# Nanobody mutations against a DUF4911 domain-containing protein from Bdellovibrionota

The target sequence: MSATDYKTQLWHLVLRAPKEESAFIYFQLESNEGLAFYSTLDSSLNAEYRDIELHSPISLKPEVEQFLSYLESKISLERIVDEVIEDTAHIKGHQN

The starting nanobody, numbered sequentially along the chain like the target: QVQLVESGGGLVQAGGSLRLSCAASGFSISNYNAYWYRQAPGKEREWVAAISSDGRIARYADSVKGRFTISRDNAKNTVYLQMNSLKPEDTAVYYCNVGTNPLPPDYEDYWGQGTQVTVSA

Computed backbone of the complex, before any changes:
Amino acid sequence: MSATDYKTQLWHLVLRAPKEESAFIYFQLESNEGLAFYSTLDSSLNAEYRDIELHSPISLKPEVEQFLSYLESKISLERIVDEVIEDTAHIKGHQN
Amino acid sequence: QVQLVESGGGLVQAGGSLRLSCAASGFSISNYNAYWYRQAPGKEREWVAAISSDGRIARYADSVKGRFTISRDNAKNTVYLQMNSLKPEDTAVYYCNVGTNPLPPDYEDYWGQGTQVTVSA
Repeated sequence: MSATDYKTQLWHLVLRAPKEESAFIYFQLESNEGLAFYSTLDSSLNAEYRDIELHSPISLKPEVEQFLSYLESKISLERIVDEVIEDTAHIKGHQN
Repeated sequence: QVQLVESGGGLVQAGGSLRLSCAASGFSISNYNAYWYRQAPGKEREWVAAISSDGRIARYADSVKGRFTISRDNAKNTVYLQMNSLKPEDTAVYYCNVGTNPLPPDYEDYWGQGTQVTVSA
């Protein structure tokens, strides 16, 4: 193992919610800073739904799972992408 | 005894206004985010509004944005929903909910029993 091995796996999620309820997701993400990097996918900006993309370090998976379970208990939402990827420098989740 | 009690519901004509209150007792709401939900007969409960524990962030469902305002007074241990320009579609039982941050350790939330709002055409 190299001295600079920063092997980081990311949980890549895309959450689809009705446009009406998507602000609930943003409220919760704003209240839980550091849980994930997130953005609304441009392809959904003119839809009756919003697709919100999350990338979170895999080490936070238990916290993210609880967060997702909470959202699912309060609003309608669907996971349209749910995968683990390698952080290859396209995502800015990293250490100082 | 921990309790949330909603009040201020009633019958109002379309275009009218109501102010709902949600008073907490047995605990302080200062560390809790606060929420209003509503449920019309035969429909699923839906989220209406949220406000952060310190009152700095508030968010609304699209259907009520611009007409409803959530607020809180932590010194009075109370959450409010000001409802203006009411429509028949706003007819529902309105529920107050407060919850701590949903992350570990334990998430904690409480619900009120609800207050009826009826908006006549």

Every structure and binding effect here is a computational prediction, with nothing measured in a lab.

## N33→Y, I51→L and L103→P

Set against the parent (the best design so far, here the starting one), this candidate is predicted to bind far worse. In the parent, N33 in CDR1 rests on target F27, I51 in CDR2 just grazes that ring, and L103 in CDR3 packs against target N32, L35 and E63. The candidate has no reliable pose, so its contacts can't be read and no single mutation can be blamed.

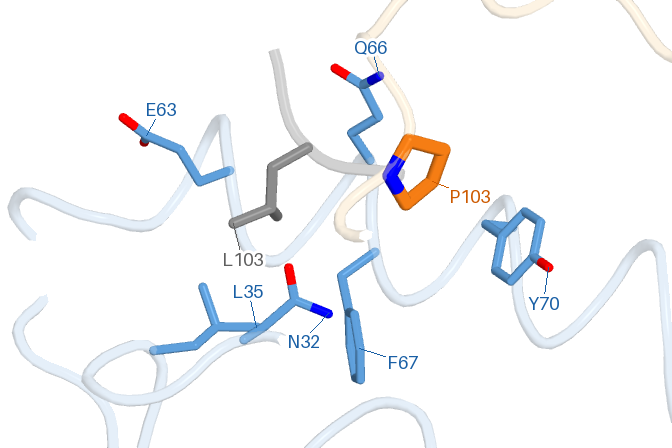
L103→P, overlaid on the parent's pose near target N32, L35 and E63, with the old side chain gray, the new one orange and target residues blue. Dashes in these pictures mark polar contacts in a single prediction; the text counts only contacts that most of the models share.

## I57→W, R59→Y and P102→L

From what the model says, this trio likely diminishes binding a great deal. The parent's I57 and R59 in CDR2 both lie on target F27, with I57 also touching E30 and R59 forming a salt bridge to it. In CDR3, P102 packs against target Y70 and hydrogen-bonds to Q66 through its backbone. The mutations add bulk and remove a charge, but with no dependable pose their effects can't be separated.

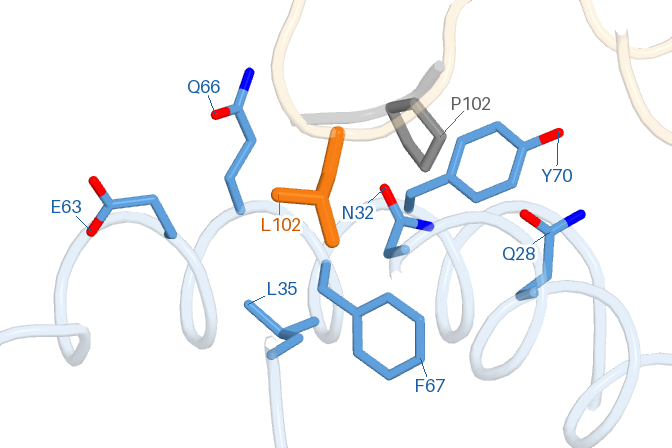
P102→L with target residues including Q66, F67 and Y70.

## Y35→A

Grafting Y35→A onto the parent loosens its predicted grip. The CDR1 tyrosine packs against target F24 and F27 and hydrogen-bonds to Q28, all on one helix. Alanine is too short to keep any steady contact, and a new touch between binder R59 and target A23 apparently doesn't compensate.

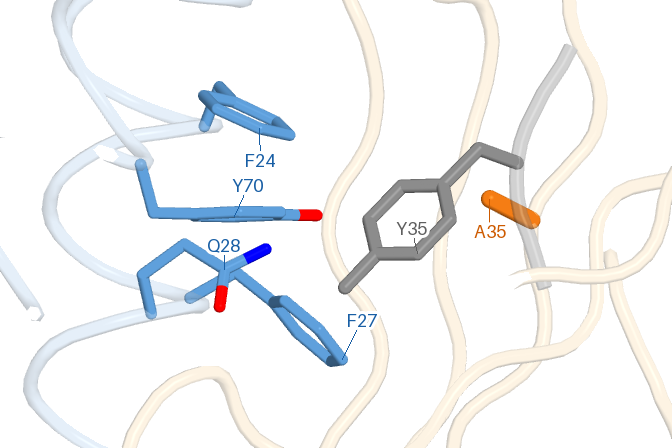
Y35→A with target F24, F27 and Q28.

## R59→S

For the R59→S candidate, predicted binding deteriorates. Serine still touches target F27, but the salt bridge to E30 is gone. That suggests the arginine is valuable for its long reach and positive charge beside the target's glutamate.

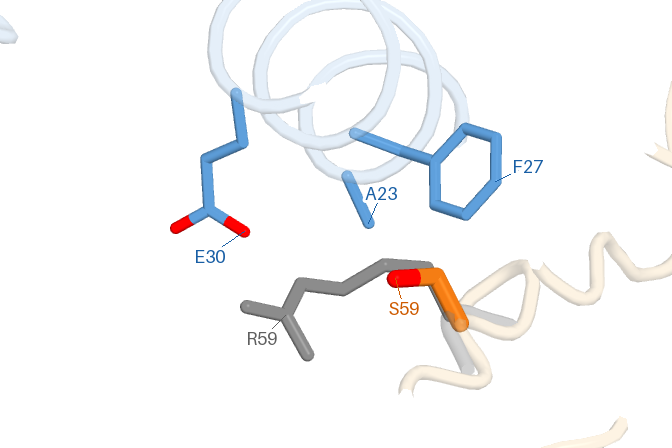
R59→S with target A23, F27 and E30.

## Y35→N

Compared with the parent, the Y35→N candidate has inferior predicted binding. Asparagine only brushes target F24, giving up the tyrosine's packing on F27 and its hydrogen bond to Q28. An amide can form hydrogen bonds too, but this one is probably too short to stand in for the tyrosine.

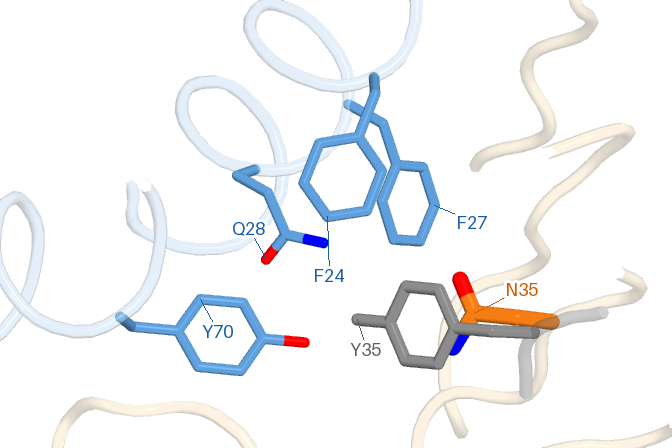
Y35→N with target F24, F27 and Q28.

## Y35→P, L103→A and P104→V

The model suggests that this combination weakens binding. Proline at 35 holds none of the tyrosine's contacts. In CDR3, A103 keeps target L35 but loses N32 and E63, while V104 trades the proline's packing on target E63 and Q66 for a backbone hydrogen bond to Q66. Packing thins at several sites, so the loss can't be assigned to one.

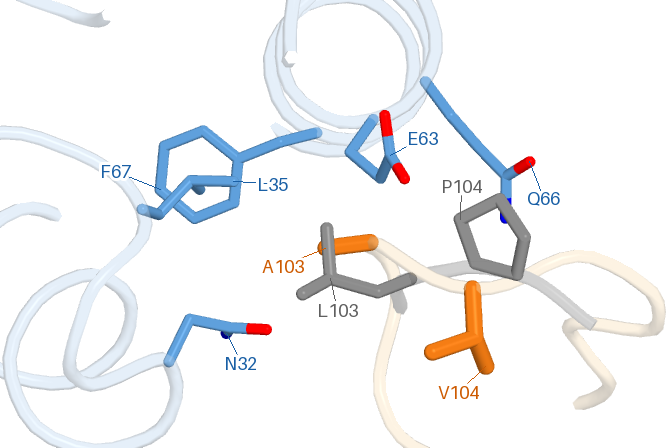
L103→A and P104→V with target N32, L35, E63 and Q66.

## Y35→F

Putting Y35→F into the parent loosens its modelled hold on the target. Phenylalanine preserves the packing on target F24 and F27, but has no hydroxyl for the hydrogen bond to Q28. This is a clean comparison, and it implies that in this parent the hydroxyl matters beyond what the ring supplies.

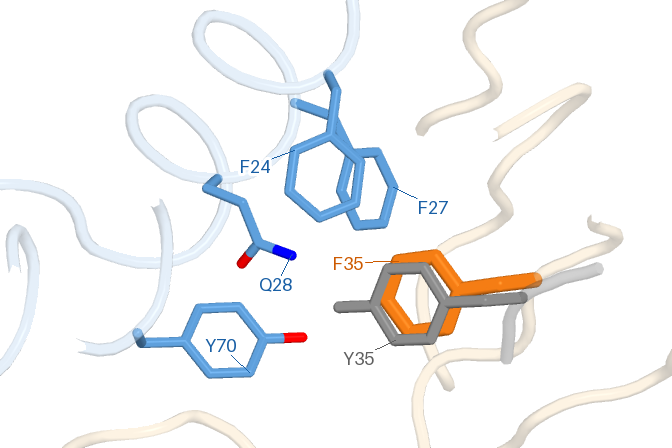
Y35→F with target F24, F27 and Q28.

## S52→R

With S52→R, binding probably improves, according to the prediction. Serine at this CDR2 position only touches target F27. Arginine keeps that contact and also hydrogen-bonds to the backbone of E30, while binder N33 gains a hydrogen bond to target S31. A long, positive hydrogen-bond donor plausibly suits this acidic end of the helix. This candidate becomes the parent.

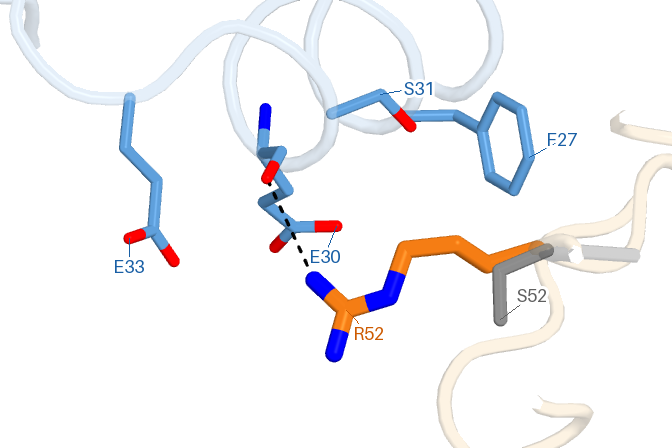
S52→R with target F27, E30, S31 and E33.

## A50→P

Measured only against the parent's prediction, A50→P gives far inferior binding. Both residues pack on target F27 from CDR2. Binder N33 loses its hydrogen bond to target S31, and framework W47 gains one to target E21. These shifts hardly explain so large a drop; proline may distort the strand that carries it.

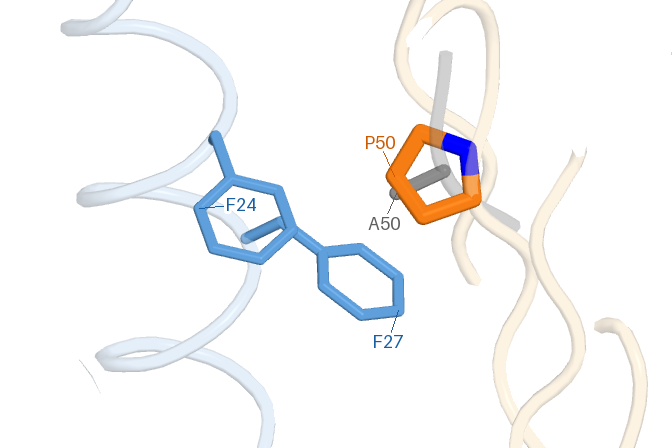
A50→P with target F24 and F27.

## N33→Y

Going by the model, N33→Y on its own likely diminishes binding sharply. Tyrosine still lies on target F27, but merely packs against S31 where asparagine makes a hydrogen bond. Binder I57 loses contact with target E30, although L103 picks up F67. The ring may fit this spot poorly enough to shift its neighbours.

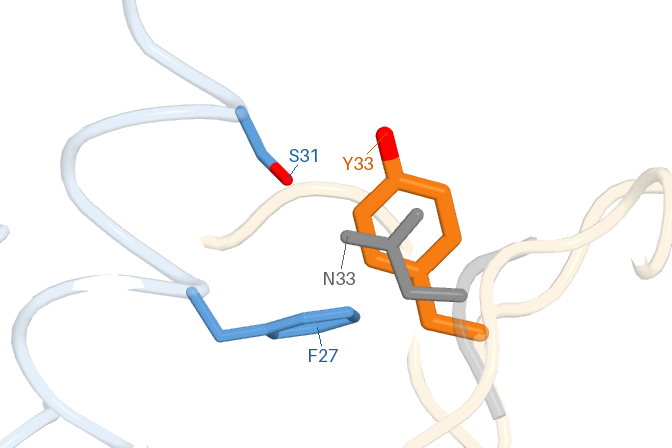
N33→Y with target F27 and S31.

## G99→E

Adding G99→E to the parent improves its predicted grip. Glycine at this CDR3 position has no lasting contact, whereas glutamate packs against target Y70, hydrogen-bonds to it and forms a salt bridge with K74. Binder D109 loses its own bridge to K74, so the charge pair simply changes hands and the gain more likely comes from Y70. The mutation joins S52→R in the parent.

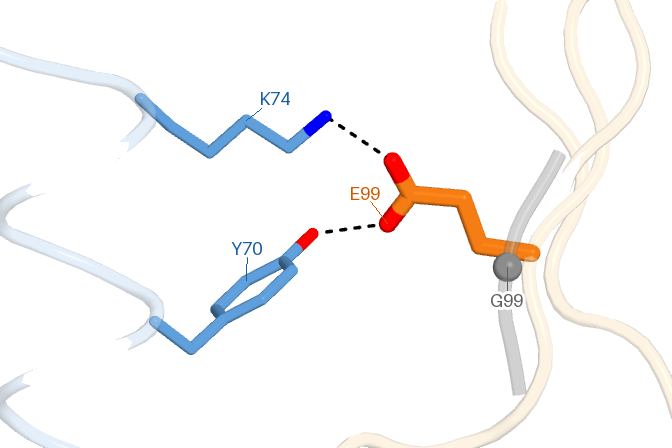
G99→E with target Y70 and K74.

## N33→T

For N33→T, computed binding deteriorates badly. Threonine touches target F27 just as asparagine does, and the losses appear next door. Binder R52 gives up its hydrogen bond to the E30 backbone and a salt bridge it makes with target E33, and I57 loses E30 too. Since both a large ring and a small branched residue fare poorly, asparagine's particular shape may help keep CDR2 seated.

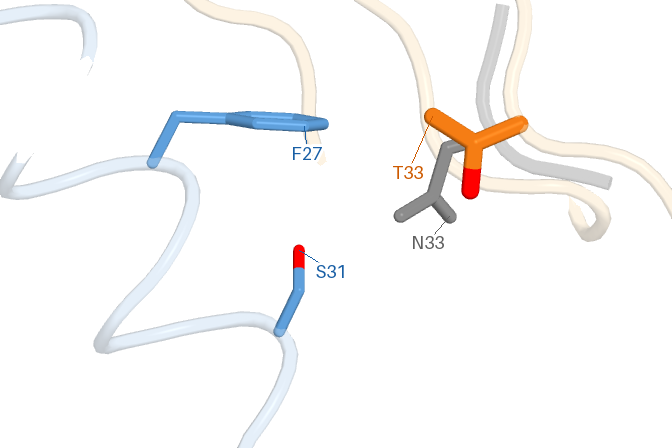
N33→T with target F27 and S31.

## Y35→N, N101→S and P104→V

Set beside the parent, this candidate shows superior predicted binding. N35 gives up the tyrosine's contacts with target F24, F27 and Q28. In CDR3, S101 keeps the hydrogen bond to target N32, and V104 grazes Q66 where the proline, in this parent, has no steady contact. Binder E99 also loses its salt bridge to target K74.

The contacts don't explain the gain. Y35→N alone hurts the starting design, so either its companions outweigh it or its cost depends on the background. All three mutations are carried forward, with none credited individually.

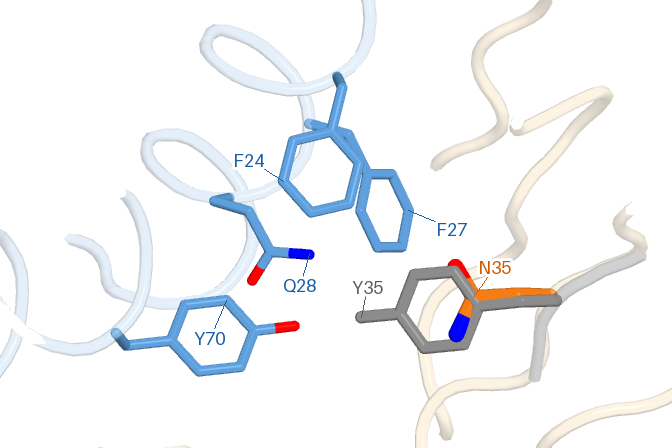
Y35→N with target F24, F27, Q28 and Y70.

## N33→K, L103→S and Y107→A

The model indicates that these mutations likely weaken binding severely. In the parent, N33 touches target F27 and hydrogen-bonds to S31, L103 nestles among target N32, L35, E63, Q66 and F67, and Y107 in CDR3 lies against Y70. Lysine brings length and charge, while the other two substitutions strip away nonpolar surface. No convincing pose emerges, leaving each one's share unknown.

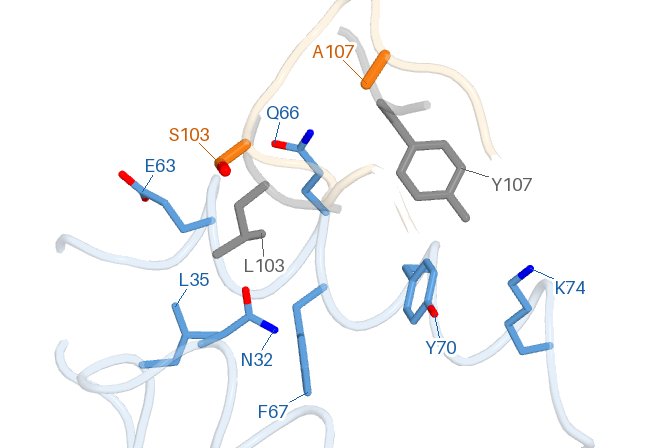
L103→S and Y107→A, overlaid on the parent's pose near target L35, F67 and Y70.

## A50→G

Grafting A50→G onto the parent leaves its predicted grip about unchanged. Glycine hardly reaches target F27, and binder N33 and R52 also slip off that ring, with N33 losing its bond to S31. Framework W47 gains contact with F27, which may offset this. The methyl group seems dispensable even though proline is poorly tolerated here. The parent keeps A50.

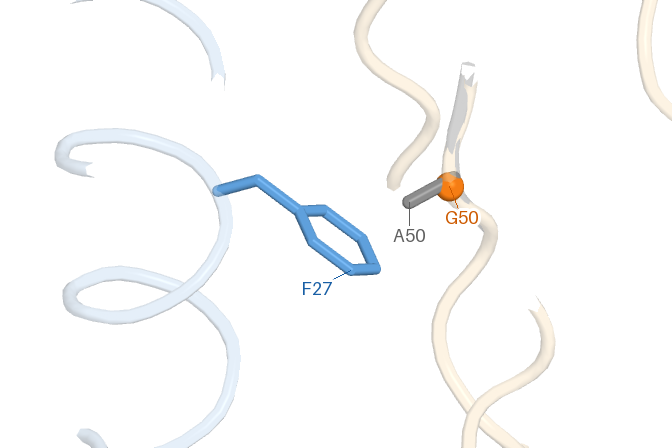
A50→G with target F27.

## L103→D

With L103→D, binding is expected to deteriorate greatly. Of leucine's contacts with target N32, L35, E63, Q66 and F67, aspartate keeps only N32. The hydrogen bonds from binder N33 to target S31 and from the P102 backbone to Q66 also disappear. A short carboxylate is probably a poor match for nonpolar L35 and F67, and nearby E63 may repel it.

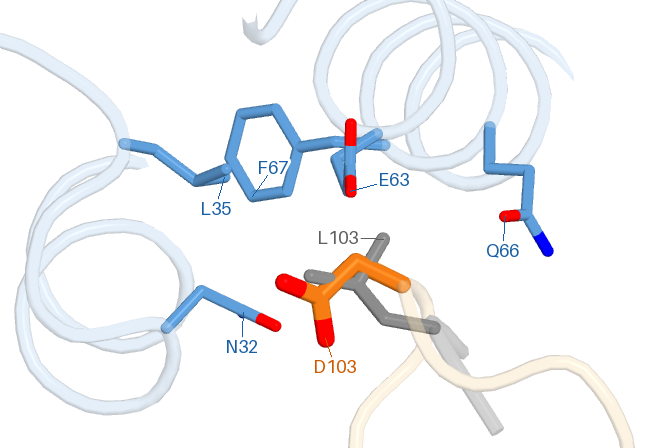
L103→D with target N32, L35, E63, Q66 and F67.

## Y107→L

Next to the parent, the Y107→L candidate has inferior modelled binding. Leucine still packs on target Y70, though perhaps less well than an aromatic ring. Elsewhere, binder N33 loses its bond to target S31, I57 loses F27 and L103 loses Q66. In exchange, binder R59 reaches target Y26, P102 reaches N32 and E99 regains its bridge to K74. With so much shifting, the cause is uncertain.

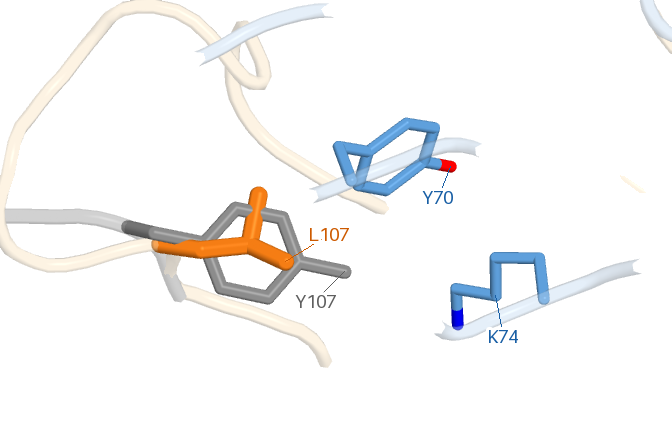
Y107→L with target Y70 and K74.

## The resulting design

The best design carries Y35→N, S52→R, G99→E, N101→S and P104→V. It is predicted to bind far better than the starting nanobody, and its interface is modelled with confidence.

Its sequence: QVQLVESGGGLVQAGGSLRLSCAASGFSISNYNANWYRQAPGKEREWVAAIRSDGRIARYADSVKGRFTISRDNAKNTVYLQMNSLKPEDTAVYYCNVETSPLVPDYEDYWGQGTQVTVSA

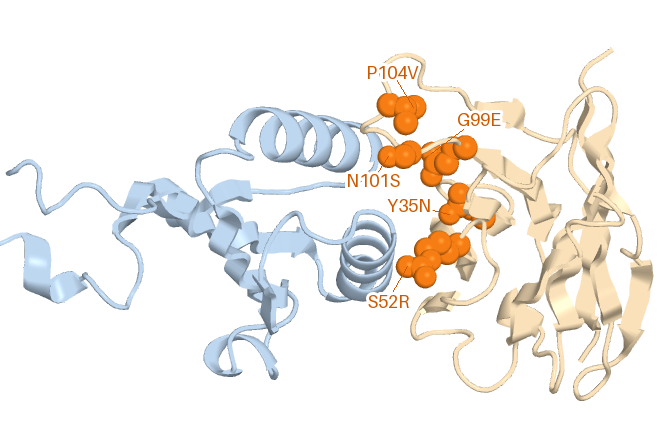
The whole final complex, with the target pale blue, the binder pale orange and side chains that differ from the start shown as orange spheres.

## What this target wants from a binder

The predictions favor a binder that covers two helical patches and the loop beside them. On the first, target F27 is surrounded by binder N33, A50, R52, I57 and R59, while W47 covers target A23 and F24. Arginines suit the acidic edge of this patch, with R59 pairing with target E30 and R52 reaching the E30 backbone and E33. Position 33 does best as asparagine, which can hydrogen-bond to target S31, and position 50 as alanine or glycine.

On the second patch, the predictions favor a nonpolar leucine at 103, against target L35 and F67. Target Y70 is best served by a hydrogen-bonding glutamate at 99 and an aromatic ring at 107, with P102 packing alongside and bonding to Q66 through its backbone. A small polar residue at 101 supplies the hydrogen bond to target N32. A salt bridge to K74 appears optional, since the best design has none.

The changes to avoid, going by these predictions, are tyrosine or threonine at 33, proline at 50 and aspartate at 103, with milder penalties for serine at 59 and leucine at 107. Position 35 needs judging in context: tyrosine beats every single replacement tried in the starting design, yet the best design has an asparagine there that makes no steady contact.